Scientist: The target is a transcriptional regulator LmrA/YxaF-like C-terminal domain-containing protein from Rhizobium.

Target sequence: MTLRETVLEGGSDDRPWLEIYADKIRDIAQNLAHRKRCVGLHLAYGADDETPAAKEAVRIFFLSLRDHLTAILARGLPSEIAEELATDALVRIEGATLMTAVFDESDAMERAIQAAILDATTASR

Starting minibinder sequence: SLREQVVVLVAELHRDKKSMTPEEFEALIEKIRSLAAQATGEEKEELEEYVEDMVKQARILRQ

The predicted pose of the binder on its target:
Amino acid sequence: MTLRETVLEGGSDDRPWLEIYADKIRDIAQNLAHRKRCVGLHLAYGADDETPAAKEAVRIFFLSLRDHLTAILARGLPSEIAEELATDALVRIEGATLMTAVFDESDAMERAIQAAILDATTASR
Amino acid sequence: SLREQVVVLVAELHRDKKSMTPEEFEALIEKIRSLAAQATGEEKEELEEYVEDMVKQARILRQ
Repeated sequence: MTLRETVLEGGSDDRPWLEIYADKIRDIAQNLAHRKRCVGLHLAYGADDETPAAKEAVRIFFLSLRDHLTAILARGLPSEIAEELATDALVRIEGATLMTAVFDESDAMERAIQAAILDATTASR
Repeated sequence: SLREQVVVLVAELHRDKKSMTPEEFEALIEKIRSLAAQATGEEKEELEEYVEDMVKQARILRQ
């Protein structure tokens, strides 16, 4: 069994981490933009007035997003940088979701995606 | 409430997505879907839409 076959057998994705990051950013952004809203935030605003459990669920959702992106970036960047970039990417994408909803345009989201990828590319050099 | 029960299980799905086996992950999704389907009227449509969006996001993040 070759080294590549051993890696594939033991892991799920052997592409360069920056390529994985770019694909994941796009997947997350497309899901958020689908309904021109962040579905988690929509329900959380209603639940925030009523239950601590719903507030915790919103927190868990955003931690899930940030931790996933951080883990990808940390394959090629120091952990502190990876977390900063993941946070910045979420800021860009969530802000772009709002702009899409308000202005009915997709330009902000595409720019947010490209900026997030560029930040990671720049940090890797 | 039924809404709260759905929201709590969705949070569990996101919290534990990487620590669950594929079988456990899919079983929790089906549990969440079954619970949302107990709702009626507009609430059911809202909950099922929420569930499917959050399930799709959890799958994206599990990899």

Colleague: Every structure here, and every gain, loss or lack of change in binding, is computed rather than measured.

Scientist: Is binding gained or reduced with Gln57Met, in the binder's third helix?

Colleague: Gained, by a large predicted margin. Glutamine rests against the target's Asn31 and Phe61, while methionine keeps both and also reaches Ile28, Leu32 and Leu65. That patch is mostly hydrophobic, so a flexible nonpolar chain probably suits it better than an amide. Met57 becomes part of the parent sequence, the basis for the next comparison.

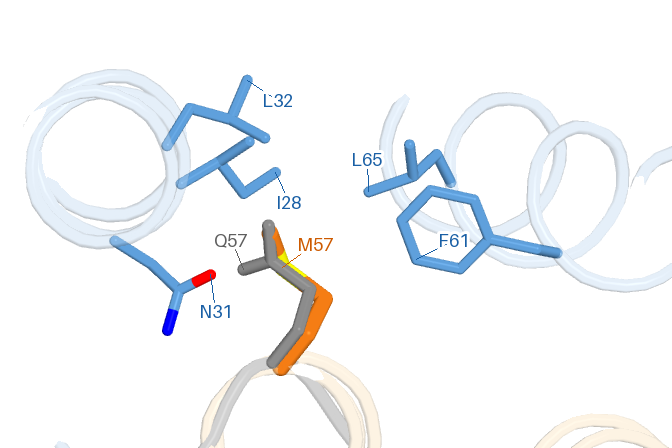
Gln57Met, with the old side chain gray, the new one orange, and target residues Ile28, Asn31, Leu32, Phe61 and Leu65 blue. In every panel, a dashed line is a polar contact in that particular model; only those that persist from model to model count as bonds in the text.

Scientist: Might a variant with His14Tyr, in the first helix, be expected to bind more poorly?

Colleague: No; binding should be similar. Either ring lies against the target's Phe61, although tyrosine gives up histidine's hydrogen bond to the target's Ser64. Keeping the ring contact may be enough in this setting. The parent sequence retains histidine.

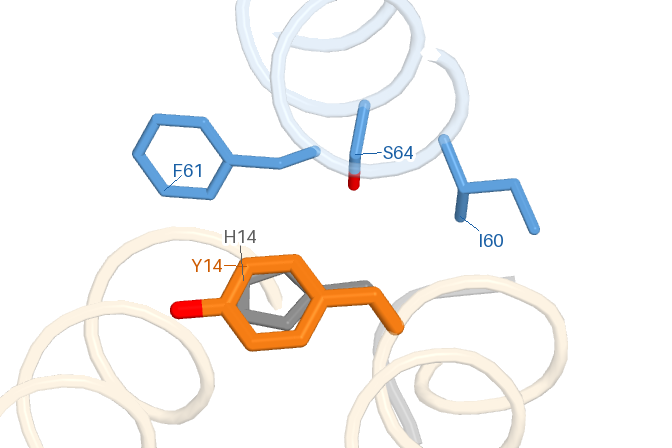
His14Tyr beside target residues Ile60, Phe61 and Ser64.

Scientist: Does Val8Ile, in the same helix, leave binding intact?

Colleague: Yes, predicted binding is essentially untouched. Valine only grazes the target's Ala53, and the longer isoleucine makes fuller contact, but that apparently adds little. The substitution is not kept.

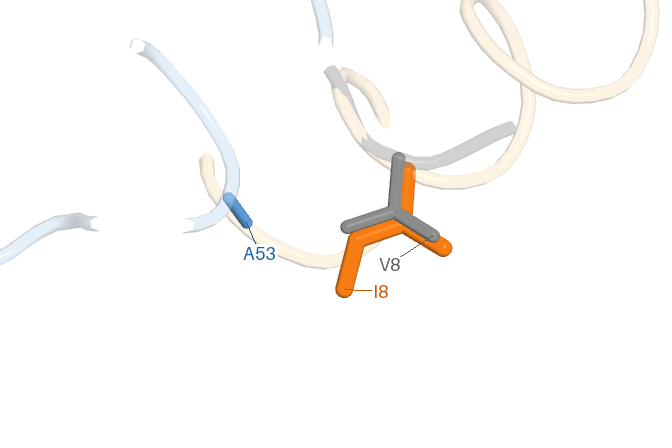
Val8Ile beside the target's Ala53.

Scientist: If the binder carried Arg15Gln, would its binding get stronger?

Colleague: No, it is predicted to weaken greatly. Arginine extends from the first helix to lie against the target's Ile60. Glutamine is shorter and uncharged, but this variant cannot be placed reliably on the target, so the cause is uncertain. Arg15 stays.

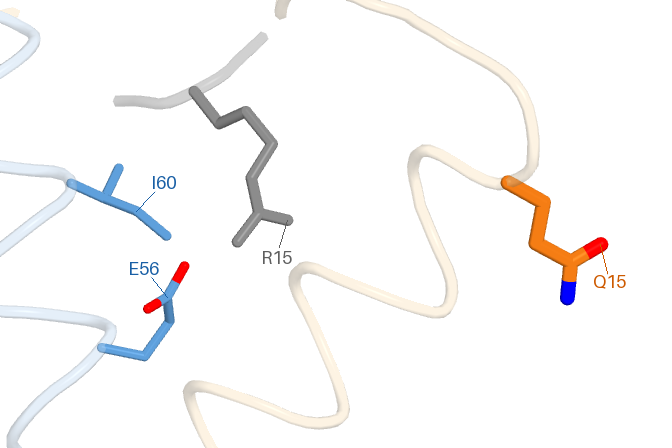
Arg15Gln laid onto the parent's pose, near target residues Glu56 and Ile60.

Scientist: Is binding gained or reduced with Arg15Ile?

Colleague: Reduced, in the prediction, though less severely. Isoleucine still meets the target's Ile60, so the contacts don't explain the loss. Both replacements remove length and positive charge, which suggests that one of those matters. The parent sequence is unchanged.

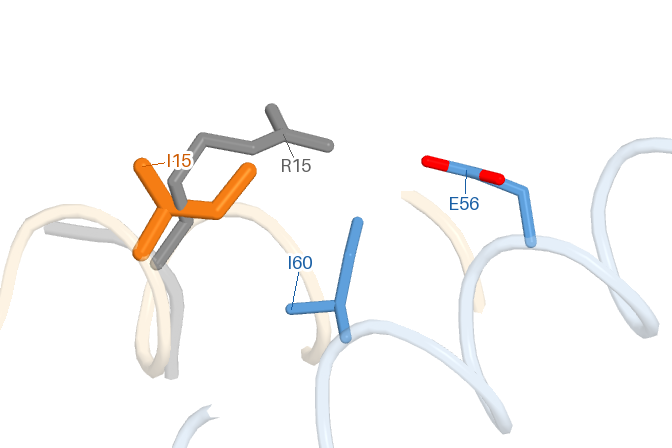
Arg15Ile near target residues Glu56 and Ile60.

Scientist: Might the Glu45Lys variant be expected to bind more poorly?

Colleague: No; it should bind better. Neither side chain at this third-helix position holds a lasting contact with the target. Elsewhere, the binder's Glu46 now touches the target's Leu43, and the binder's Lys56 touches the target's Asn31. The charge reversal may act indirectly, perhaps through the helix's electrostatics. Lys45 joins the parent sequence.

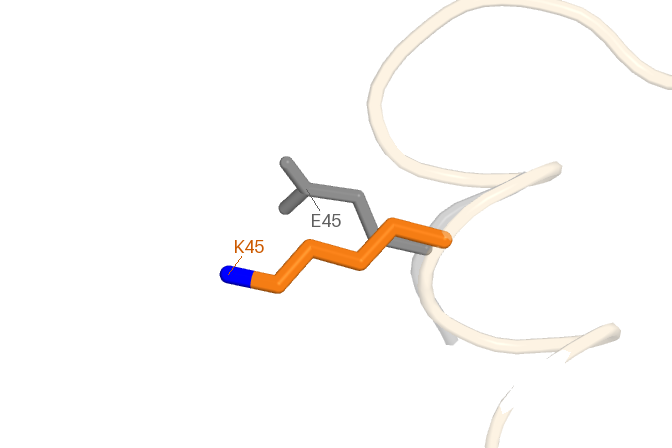
Glu45Lys, with no target residue close enough to be drawn.

Scientist: Does Lys17Asn, in the first helix, leave binding intact?

Colleague: No, it severely impairs predicted binding. Lysine hydrogen-bonds to the target's Ser64. Asparagine might be too short to span that gap, but there is no trustworthy bound structure to confirm it. Lys17 remains.

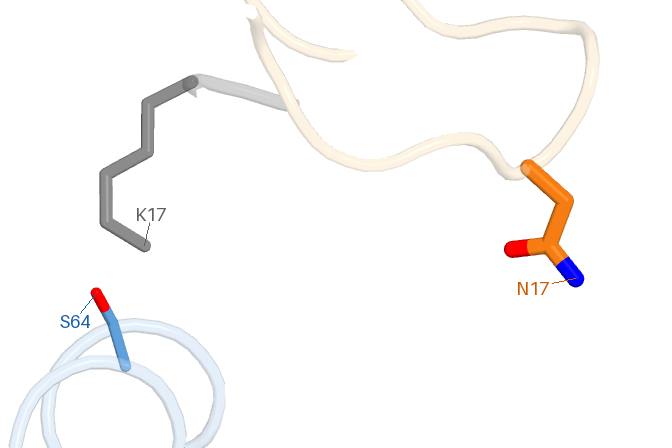
Lys17Asn with the target's Ser64.

Scientist: If the binder carried Lys18Ser, one position along, would binding get stronger?

Colleague: No, it is expected to stay about the same. This lysine only brushes the target's His68, and serine has no consistent partner, so there seems little to lose or gain. The parent sequence keeps Lys18.

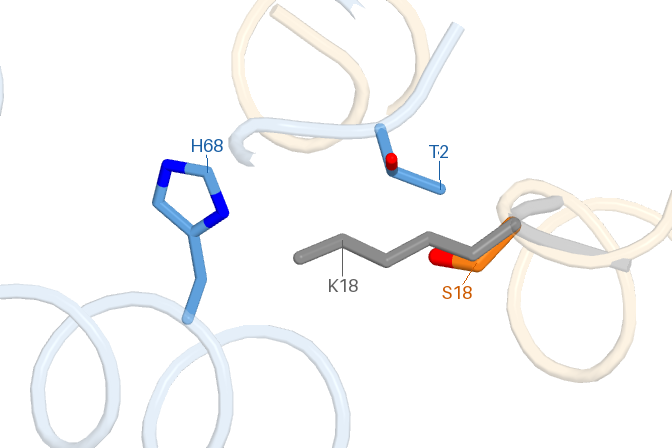
Lys18Ser with target residues Thr2 and His68.

Scientist: Is binding gained or reduced with Ile60Arg, near the end of the binder's third helix?

Colleague: Greatly reduced, by prediction. Isoleucine sits against the target's Lys24, Asp27 and Asn31. Arginine keeps the backbone hydrogen bond to Lys24 and adds a salt bridge to Asp27 and a hydrogen bond to Asn31. However, packing against Lys24 goes, and the binder's Met57 and Leu61 both lose the target's Ile28. The new polar bonds probably cannot repay that disturbed packing, so isoleucine stays.

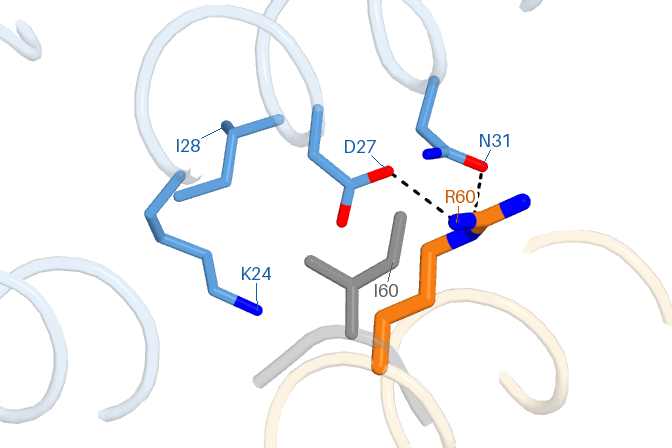
Ile60Arg among target residues Lys24, Asp27, Ile28 and Asn31.

Scientist: Might Glu49Asp, earlier in that helix, be expected to weaken binding?

Colleague: Yes, much poorer binding is expected. Glutamate lies along the target's Arg35 and forms salt bridges with it and Arg37. Aspartate has the same charge but is one carbon shorter, so reach may matter, although the variant's position on the target is unresolved. Glu49 is retained.

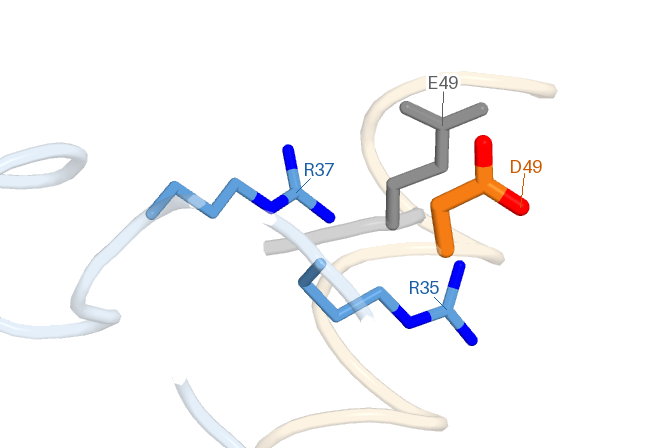
Glu49Asp with target residues Arg35 and Arg37.

Scientist: Does His14Tyr leave binding intact now that the parent sequence carries Lys45?

Colleague: No, here it impairs predicted binding. Histidine in this parent rests on the target's Phe61. Tyrosine touches both Phe61 and Ser64, and the binder's Lys17 loses its hydrogen bond to that serine. The larger ring may displace Lys17 here, a loss not seen when this substitution is neutral in the earlier parent. His14 stays.

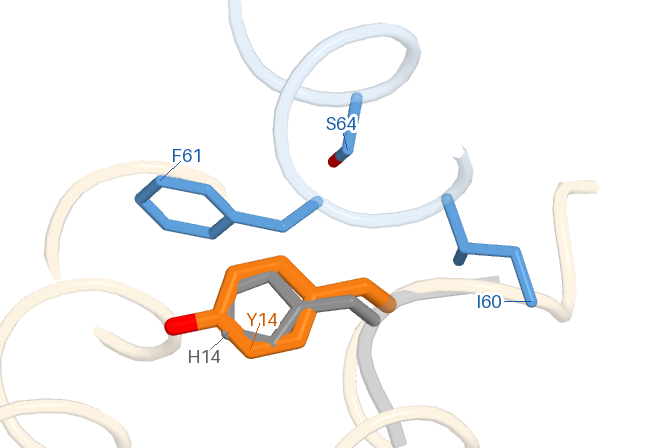
His14Tyr with target residues Ile60, Phe61 and Ser64.

Scientist: If the binder carried Glu49Phe, would binding get stronger?

Colleague: No, it is predicted to weaken instead. Phenylalanine trades the salt bridges to the target's Arg35 and Arg37 for nonpolar contact with Val39. New hydrogen bonds from the binder's His14 and Lys18 to the target's Ser64 and His68, respectively, apparently don't make up the difference. The substitution is dropped.

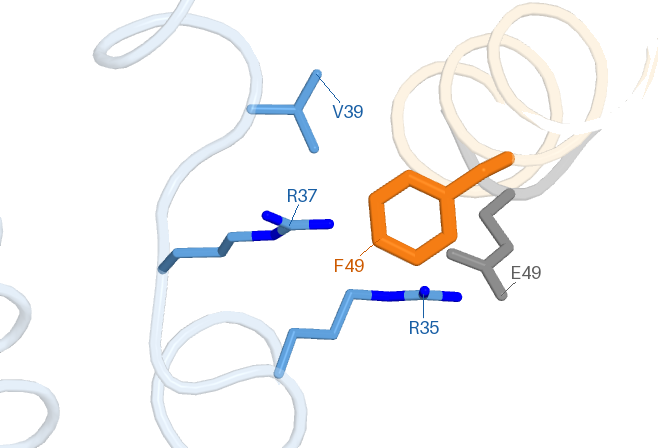
Glu49Phe with target residues Arg35, Arg37 and Val39.

Scientist: Is binding gained or reduced with Glu49Lys?

Colleague: Sharply reduced, in the prediction, and no dependable bound arrangement emerges. A positive charge would plausibly be repelled by the target's Arg35 and Arg37. Yet charge cannot be everything, since aspartate fares worse than phenylalanine. Glutamate seems to combine suitable charge and reach, while phenylalanine may recover something through packing. Glu49 stays.

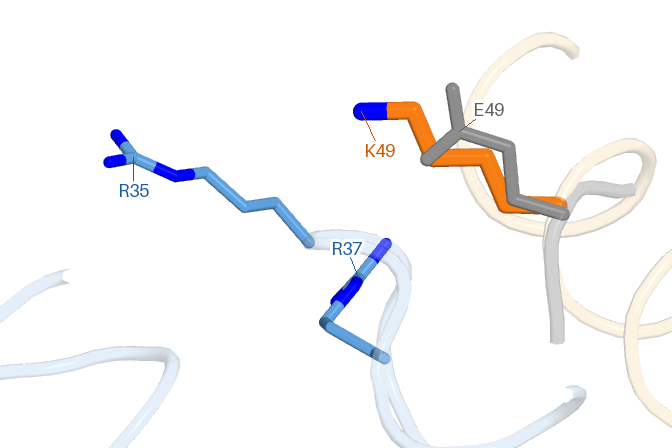
Glu49Lys with target residues Arg35 and Arg37.

Scientist: Might the Met57Leu variant be expected to bind more poorly?

Colleague: Yes, far poorer binding is expected. Methionine fits among the target's Ile28, Asn31, Leu32, Phe61 and Leu65, whereas leucine's contacts cannot be assigned with confidence. With both polar glutamine and branched leucine behind methionine, the site seems to favor a long, unbranched nonpolar chain. Met57 remains.

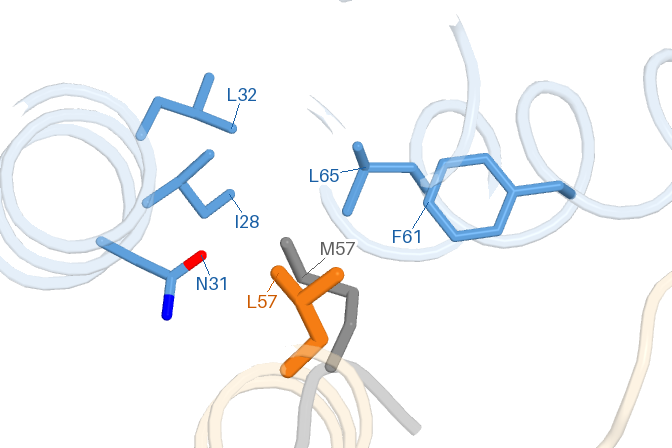
Met57Leu with target residues Ile28, Asn31, Leu32, Phe61 and Leu65.

Scientist: Does Tyr50Met, in the third helix, leave binding intact?

Colleague: No, predicted binding falls steeply. Tyrosine leans on the target's Leu43. Methionine could in principle do likewise, but the variant has no reliable placement, so contacts can't explain the drop. It is not carried forward.

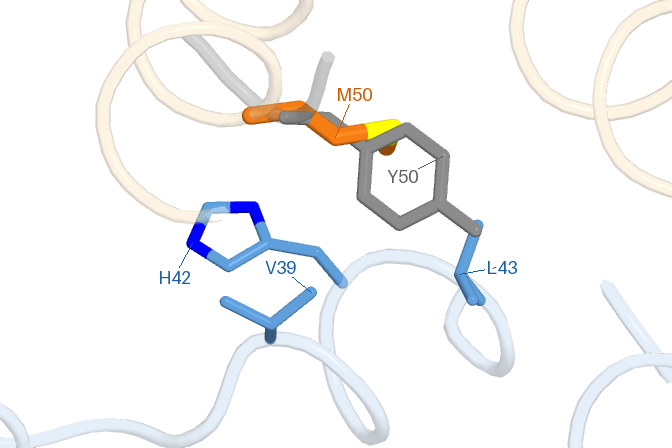
Tyr50Met with target residues Val39, His42 and Leu43.

Scientist: If the binder carried Leu61Phe, late in the third helix, would binding get stronger?

Colleague: No, it is expected to weaken. Leucine nestles against the target's Ile28, Ser64, Leu65 and His68. Phenylalanine keeps those and reaches the target's own Phe61, but loses the backbone hydrogen bond to His68. The binder's Met57 also loses the target's Leu65, and the binder's Ile60 loses its backbone bond to the target's Lys24 and its contact with Asp27. The ring probably crowds its neighbors, and Leu61 is kept.

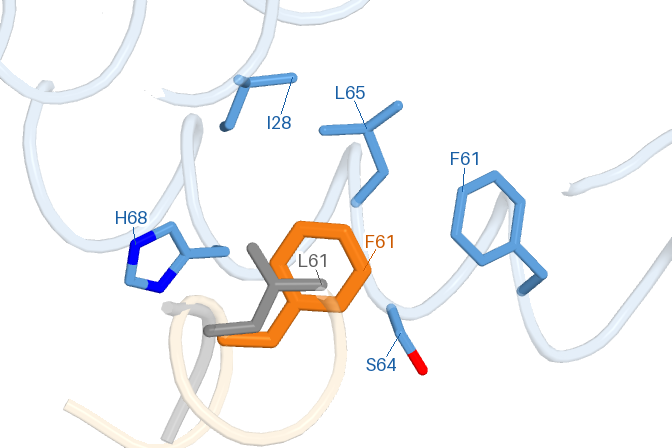
The binder's Leu61Phe among target residues Ile28, Phe61, Ser64, Leu65 and His68.

Scientist: Is binding gained or reduced with Tyr50Asp?

Colleague: Gained, according to the prediction. Aspartate preserves tyrosine's contact with the target's Leu43, touches Val39 and His42, hydrogen-bonds to His42 and forms a salt bridge with Arg37. The binder's Arg3, Val7 and Val10 also pick up the target's Gly46, Ala44 and Leu43, respectively. A short acid may satisfy the polar partners while letting the first helix settle in, which methionine would be less able to do. Asp50 enters the parent sequence.

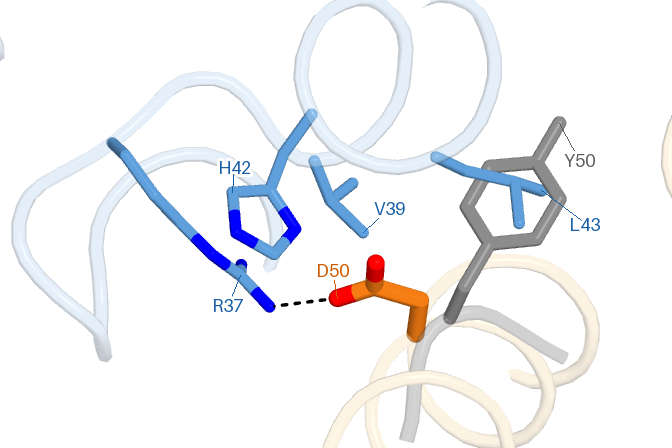
Tyr50Asp with target residues Arg37, Val39, His42 and Leu43.

Scientist: Which design is best overall?

Colleague: The one carrying Gln57Met, Glu45Lys and Tyr50Asp. It is predicted to bind far better than the starting design, and its interface is modelled with confidence.

Final sequence: SLREQVVVLVAELHRDKKSMTPEEFEALIEKIRSLAAQATGEEKKELEEDVEDMVKMARILRQ

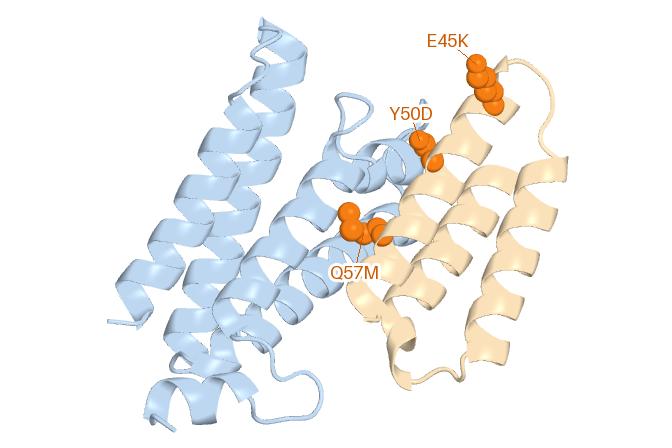
The whole final complex, with the target pale blue, the binder pale orange, and side chains that differ from the start as orange spheres.

Scientist: What does this target want from a binder?

Colleague: The predictions favor a third helix with two kinds of chemistry. Near its end, the binder's Met57, Ile60 and Leu61 supply closely fitted nonpolar side chains, with Met57 and Leu61 covering the target's Ile28 and Leu65. Earlier along it, the binder's Glu49, Asp50 and Asp53 offer acids to the target's Arg35 and Arg37, with the longer glutamate preferred at 49. Lysine is favored at binder position 45, apparently indirectly.

On the first helix, they favor keeping His14 and Lys17 as hydrogen-bond partners for the target's Ser64, along with arginine at 15. Binder positions 8 and 18 tolerate the substitutions tried.

They disfavor shorter replacements at binder positions 15, 17 and 49, lysine or phenylalanine at 49, methionine at 50, glutamine or leucine at 57, and bulkier residues at 60 and 61. Tyrosine at 14 is neutral at best. Added contacts do not ensure better predicted binding, especially when neighboring residues lose theirs.